# Reshaping a minibinder against a DUF6292 family protein

The target was a DUF6292 family protein from Actinokineospora.

Target sequence: MTALLDLGHQQLTAYLGAVATEVGVRPESVIVHAGSACLWLDRRVATHPGRDAALLWDPQHGWSLAVETHSGEDLIVLRYLGGALCPSPRAVAGFTTAARHGLPVGHPDPPTSFPVSIAA

Starting binder sequence: SEEREELKRFIGIAKFHAYLAKKDPDAPLPVLKDAYEVQEDLLRRVKEIERENPEPEEEIRRMIEEAKRLAREVLKLLEYLIRRKEAEQ

The two are predicted to dock like this:
């Protein structure tokens, strides 16, 4: 066997799976493309009850909560989590729940940078 | 059902690919082409599901039509972006 483990790719996949579990997103609703990810939620955002919602992740902006708009099939980010690029799955789940209920968590604008940190 | 879960996944992929293509229309050619191939595969699979399920429940029928529409819209967008990027070189 000559297979080599892609630890970076495997780590991201495992992390996203852990977040999906904590948030209650089924594996079929987790989509990864070009280093970015989308986790389609089974629940709506209170302020946009008629629109599908998703968690988005990318290495430049980290986590965010977004909703669909009616025109152009666009996603609009409501809140960015901020802080660490890869916070604990529980922290992402807490942000998601609070933001879905309209609480003033996270930030309306994308972060400009992320501090370099070593996961505890 | 298996069909509902597959269709839900295909719809979600198409929406995310559309979002990424609109957010970064200058994505590298390999990224654009990979998304294009995925959408072609998904459209082909949706058509197979349609053939295998000639009298689907109303929910499944709507999902089949939505999946086809989204895949075709994303393919058009990606084709445009790919042609534009190829013309740069």

Every structure and binding effect described here was computed, not measured.

## The middle of the binder's first helix

Round 1 made the substitutions F16->E and L70->M in the binder. Predicted binding strength for this variant was far lower than for the starting design. F16, on helix 1, had nestled against target I31, S36, A37, C38 and L56, while L70, on helix 3, only grazed target E73. The variant could not be placed reliably on the target, so its contacts were unknown. A plausible cause was the cost of burying a charged glutamate in a largely nonpolar patch, although neither substitution was tested alone.

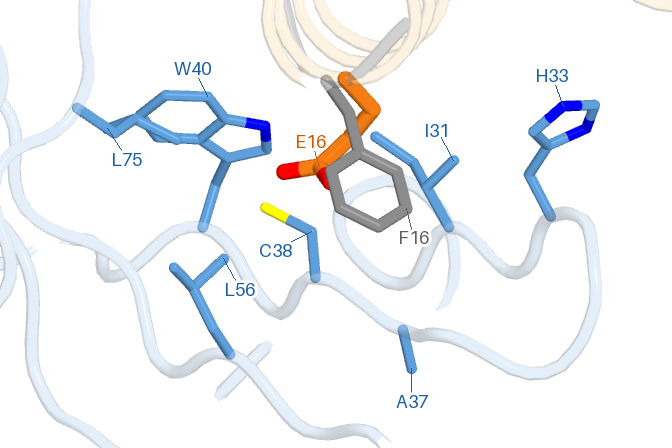
F16->E overlaid on the earlier pose near target I31, C38 and L56, with the old side chain in gray, the new one in orange and target residues in blue. Each close-up shows one of several predicted models, with close polar atoms joined by dashes; the text counts only contacts that most of the models share.

Round 2 combined G12->Y, K15->Y, H17->L and K23->Q, all on helix 1. This variant was expected to bind far more weakly than the starting design. The backbone of G12 had hydrogen-bonded to target W40, and K15 had lain against that tryptophan while forming salt bridges with target D52 and E68. H17 had touched target H33, and K23 had paired with target D58. No dependable binding arrangement emerged. Tyrosine may have crowded the close approach that glycine allowed, and losing the lysines presumably left the target's acidic groups without partners.

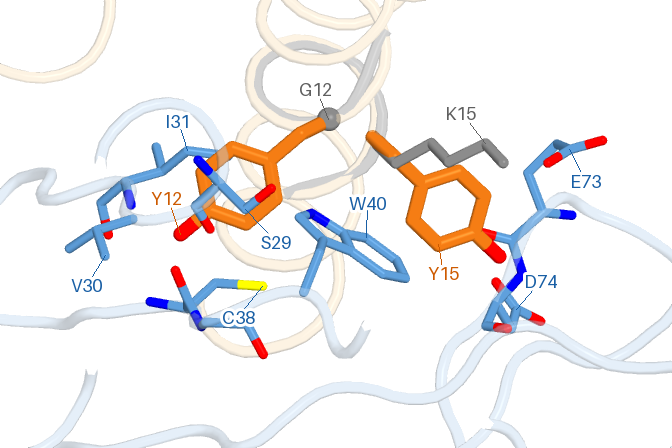
K15->Y and G12->Y overlaid on the earlier pose, with target I31, W40, E73 and D74.

Round 3 introduced K15->M, F16->Y, Y19->M and L20->N. Modelled binding dropped steeply from that of the starting design. Beyond positions 15 and 16, these substitutions affected the contacts of Y19 with target L56 and L75, and of L20 with target H33. The variant's position was too uncertain to interpret. In general, methionine retains much of lysine's reach but cannot form a salt bridge, while tyrosine at 16 and asparagine at 20 add polar groups that need partners if buried.

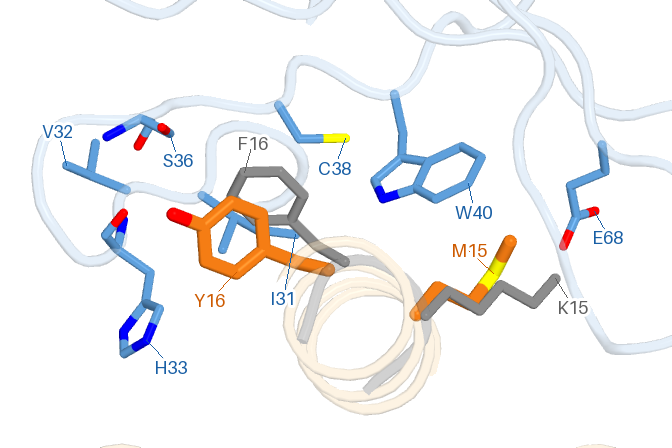
F16->Y and K15->M superimposed on the earlier pose, with target I31, C38, W40 and E68.

Round 4 paired F16->I with Y19->R. The variant's predicted affinity, compared with that of the starting design, was far lower. Both aromatic rings had leaned on target L56, and their replacements gave no convincing complex. Short, branched isoleucine may have covered less surface than phenylalanine, and arginine's charge seemed a poor match for the target's leucines.

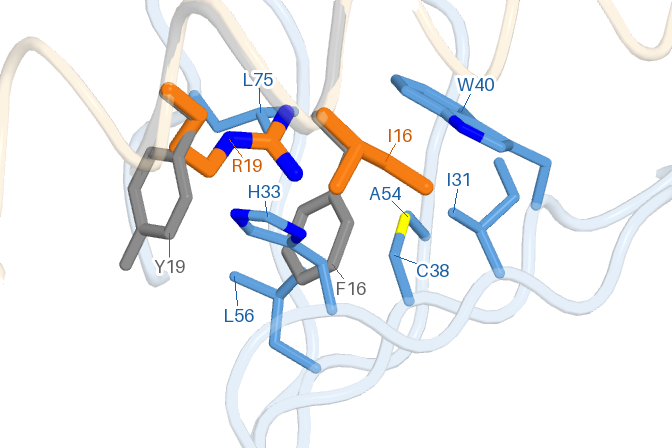
F16->I and Y19->R overlaid on the earlier pose, with target I31, C38, L56 and L75.

Round 5 tried I13->L, K15->R, F16->G and K22->D. Computed binding strength was far below that of the starting design, which remained the best design so far. I13 had rested on target I31, and K22 had brushed target E73 and D74. The new contacts could not be established. The first two substitutions were chemically conservative, but glycine removed the ring at 16 and tends to destabilize helices, while aspartate at 22 risked repelling the target's acidic loop.

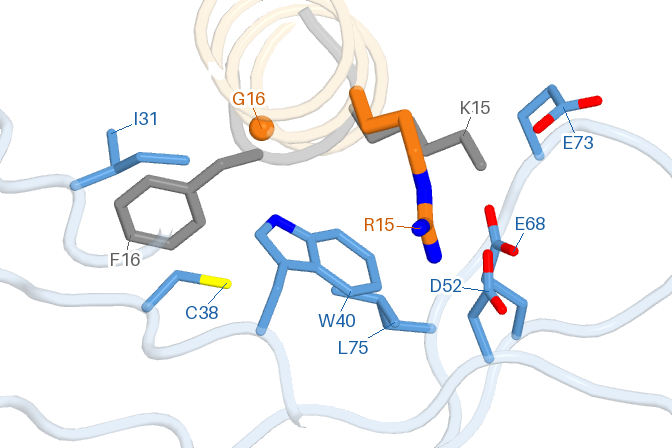
F16->G and K15->R set on the earlier pose, with target I31, C38, W40, D52 and E68.

## The ends of the first helix and the neighboring second helix

Round 6 made E5->R on helix 1 and V31->T on helix 2. This variant was expected to bind more strongly than the starting design. E5 had formed a salt bridge with target R26, whereas R5 lay against target E28. V31 had touched target H33 and A34, and T31 kept only the H33 contact. Arginine may have suited the acidic E28, and threonine offered a more polar side chain of valine's shape, but the contacts did not clearly explain the gain. Both substitutions were carried forward.

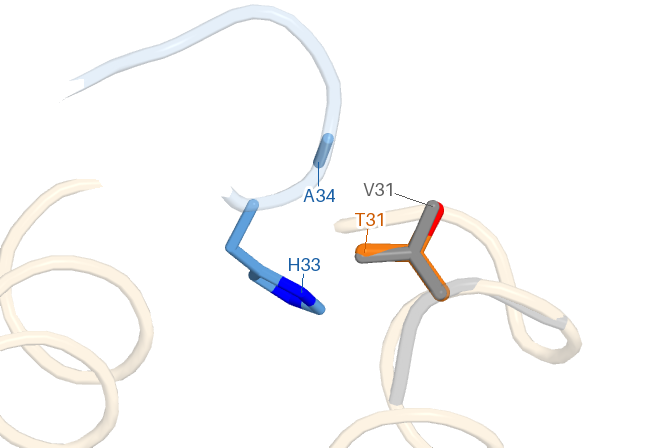
V31->T beside target H33 and A34.

Round 7 tested Y19->L and K22->R. Predicted binding dropped relative to the best design so far. L19 still met target L56 and L75, and R22 hydrogen-bonded to the backbone of target E73, as K22 did in the round 6 design. With the same partners on both sides, the cause was unclear. Perhaps the broad tyrosine ring fitted the target's leucines more closely, but arginine could also have contributed to the loss.

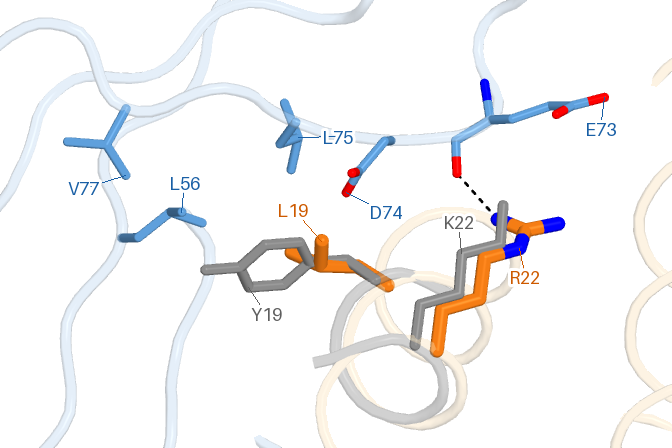
Y19->L and K22->R with target L56, E73, D74 and L75.

Round 8 combined I13->L, Y19->I, K22->I and D34->V. Modelled affinity, compared with that of the best design so far, was much lower. I13 and Y19 had supplied nonpolar contacts, K22 had reached the backbone of target E73, and D34 on helix 2 had only skimmed target H33. The variant had no trustworthy placement. An isoleucine side chain cannot donate lysine's hydrogen bond, and the altered shapes at 13 and 19 may have fitted poorly despite being hydrophobic.

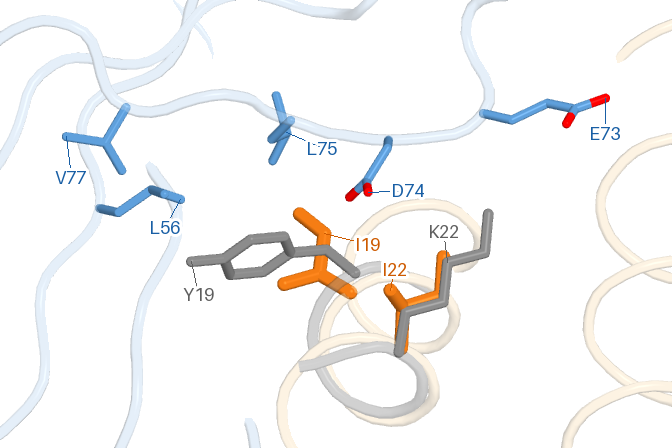
Y19->I and K22->I overlaid on the earlier pose, with target L56, E73, D74 and L75.

Round 9 introduced R5->E and K23->Q. Predicted binding strength was lower than for the best design so far. E5 regained its salt bridge with target R26 in place of arginine's contact with target E28. K23 had paired with target D58, but the neutral Q23 found no lasting partner. Losing that charge pair was a likely contributor, though its effect was not separated from that of position 5.

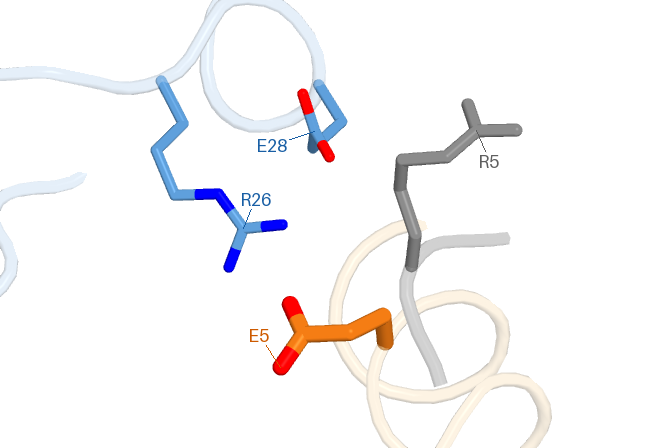
R5->E with target R26 and E28.

## The third helix and the target's acidic loop

Round 10 made A35->G on helix 2, along with E73->R, K76->E and K85->H on helix 3. Binding was expected to be stronger than for the best design so far. Binder E73 had made no persistent contact, whereas binder R73 lay against target E73 and formed a salt bridge with it. G35 only grazed target H33, as alanine had, and positions 76 and 85 stayed uninvolved.

Helix 1 also engaged this loop more fully. K15 traded its packing against target E68 for target G72 while keeping its salt bridges, A18 met target E73, and K22 settled against target D74. Placing a positive charge opposite the acidic loop was the most appealing explanation, but it was not tested alone. All four substitutions were carried forward.

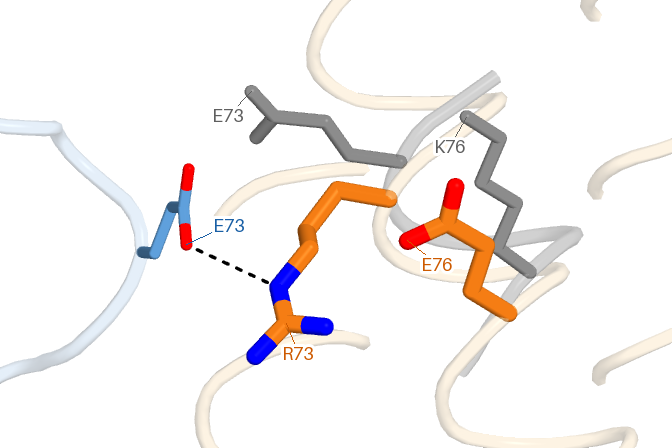
Binder E73->R and K76->E with target E73.

Round 11 tried R9->I, L20->M, D34->E and R73->F. Computed binding stayed about level, and the round 10 design was retained. I9 still touched target E28 but lost arginine's hydrogen bond to the backbone of target V30. F73 remained against target E73 without the salt bridge. M20 reached target S36 as well as H33, while E34, like aspartate, hardly met that histidine. Elsewhere, R5 lost contact with target E28, and K8 lost its salt bridge to target D42. Added nonpolar contact may have offset these losses, or the lost interactions may have been worth little, as is common for those exposed to water.

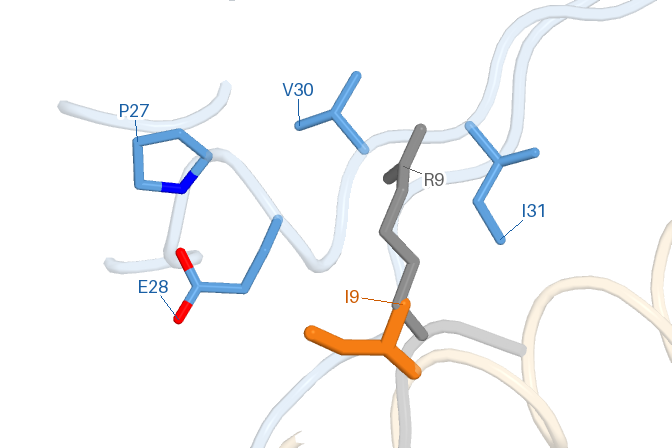
R9->I with target P27, E28, V30 and I31.

## The target-facing side of the first helix

Round 12 paired R5->E with A18->S. Predicted affinity, compared with that of the best design so far, was about the same. R5 had touched target E28 but also sat near the positive charge of target R26, with which E5 formed a salt bridge. S18 kept alanine's contact with target E73 and added a hydrogen bond to its backbone. Polar groups must shed water to pair up, which might explain why these interactions brought no clear benefit. Neither substitution was kept.

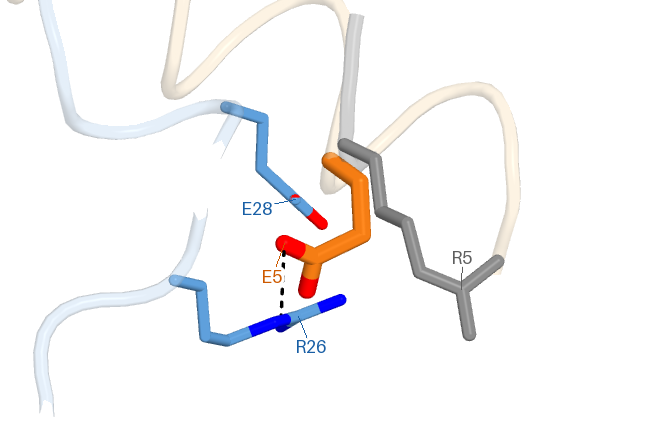
R5->E near target R26 and E28.

Round 13 combined E2->R, R5->E, A18->S and E37->R. Modelled binding strength seemed level with the best design so far, which stayed in place. Positions 2 and 37 had no stable target contact before or after. S18 again hydrogen-bonded to the backbone of target E73, and E5 paired with target R26, this time also lying near the negative charge of target E28. With oppositely charged target residues nearby, either charge at position 5 appeared to involve a compromise.

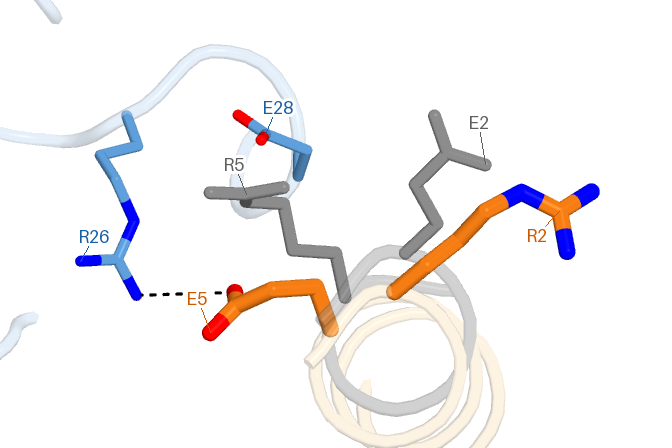
R5->E and E2->R with target R26 and E28.

Round 14 introduced R5->Q, K15->I, F16->L and Y19->W. This variant was expected to bind far more weakly than the best design so far. It yielded no reliable complex from which to read contacts. Glutamine removed the charge near target R26 and E28, and isoleucine could not reproduce the salt bridges from K15 to target D52 and E68. A smaller residue at 16 and a larger one at 19 may also have spoiled the fit around target L56.

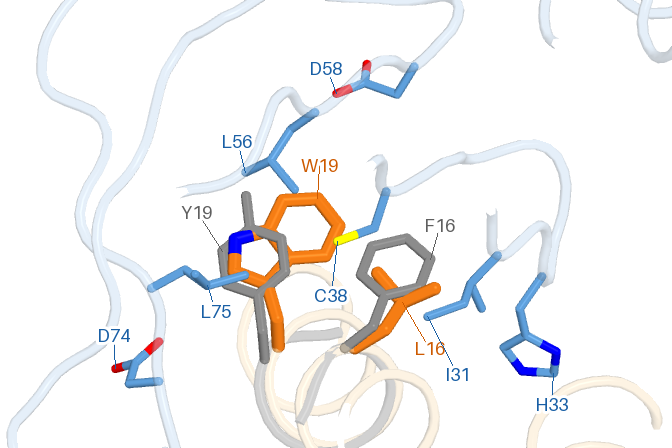
F16->L and Y19->W superimposed on the earlier pose, with target I31, C38, L56 and L75.

## The supporting framework and the loop contacts

Round 15 made E3->A, V46->A, E66->Q and E79->G, spread across all three helices. Predicted binding dropped below that of the best design so far. None of these positions held a steady contact with the target in either design. Even so, K15 lost its packing against target G72, A18 against target E73, and K22 against target D74. The effect was presumably indirect: a smaller side chain at 46 or a flexible glycine at 79 could have shifted the helices that supported the interface.

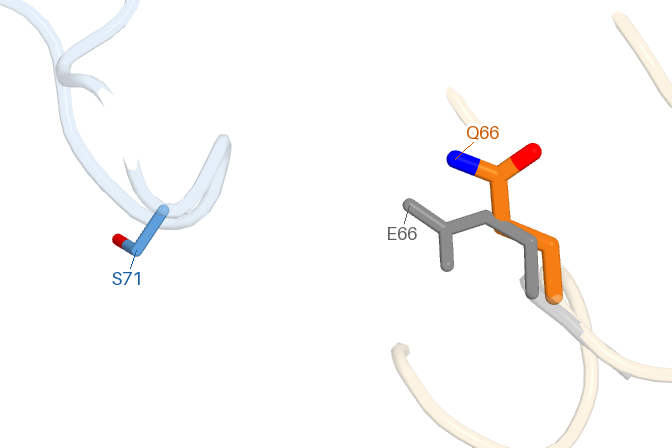
E66->Q with target S71.

Round 16 tested K15->F and R69->K. Computed affinity, compared with that of the best design so far, was far lower. F15 spread across target W40, E68, G72, E73, D74 and L75, but the salt bridges to target D52 and E68 were gone. R69, on helix 3, had hydrogen-bonded to the backbone of target S71 and paired with target E73, whereas K69 held neither interaction despite its positive charge.

Other contacts shifted too. R5 moved from target E28 to R26, K8 touched target W40, and L70 met target G72, while the hydrogen bonds from R9 to target V30 and from G12 to target W40 disappeared. Broader packing apparently could not compensate for the lost polar interactions, though the blame could not be assigned to either substitution alone.

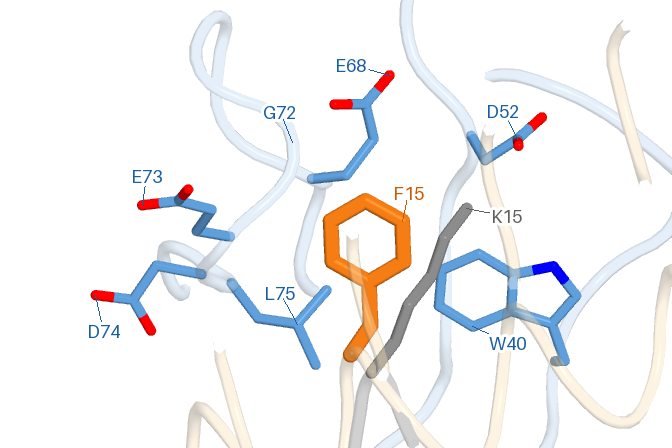
K15->F with target W40, D52, E68 and G72 through L75.

## The whole interface

The best design overall came from round 10 and carried E5->R, V31->T, A35->G, E73->R, K76->E and K85->H. It was predicted to bind far better than the starting design, and its interface was modelled with confidence.

Final binder sequence: SEERRELKRFIGIAKFHAYLAKKDPDAPLPTLKDGYEVQEDLLRRVKEIERENPEPEEEIRRMIEEAKRLARRVLELLEYLIRRHEAEQ

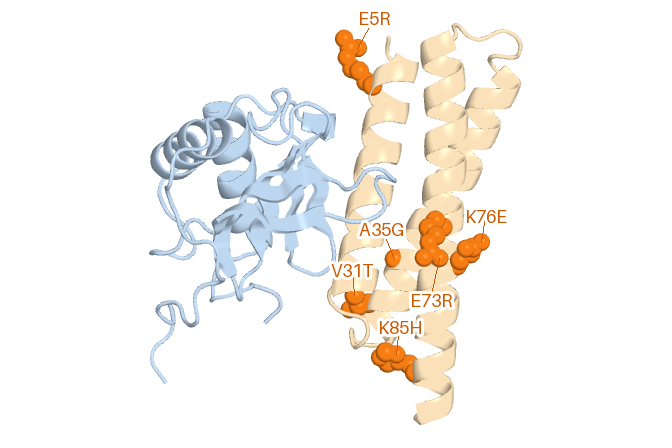
The final complex, with the target in pale blue, the binder in pale orange and the side chains that differ from the start as orange spheres.

The predictions favored preserving the center of the binder's first helix. That meant phenylalanine at 16 for the patch around target I31, C38 and L56, tyrosine at 19 for target L56 and L75, glycine at 12 beside target W40, and lysine at 15 for target D52 and E68. Binder I13, H17 and L20 completed the packing against target I31 and H33. Every variant that altered position 12, 15, 16 or 19 fared worse, although each also carried other substitutions.

Around that center, the predictions favored long, positively charged side chains: K8 for target D42, K23 for target D58, and K22, R69 and R73 for the target loop from S71 to D74. Binder positions 5, 9, 18, 20 and 73 accepted alternatives in the combinations tried. The changes the predictions argued against were adding charge to the aromatic center or reshaping it, removing the charge at 15 or 23, and trimming framework side chains on the assumption that a residue without target contacts cannot matter.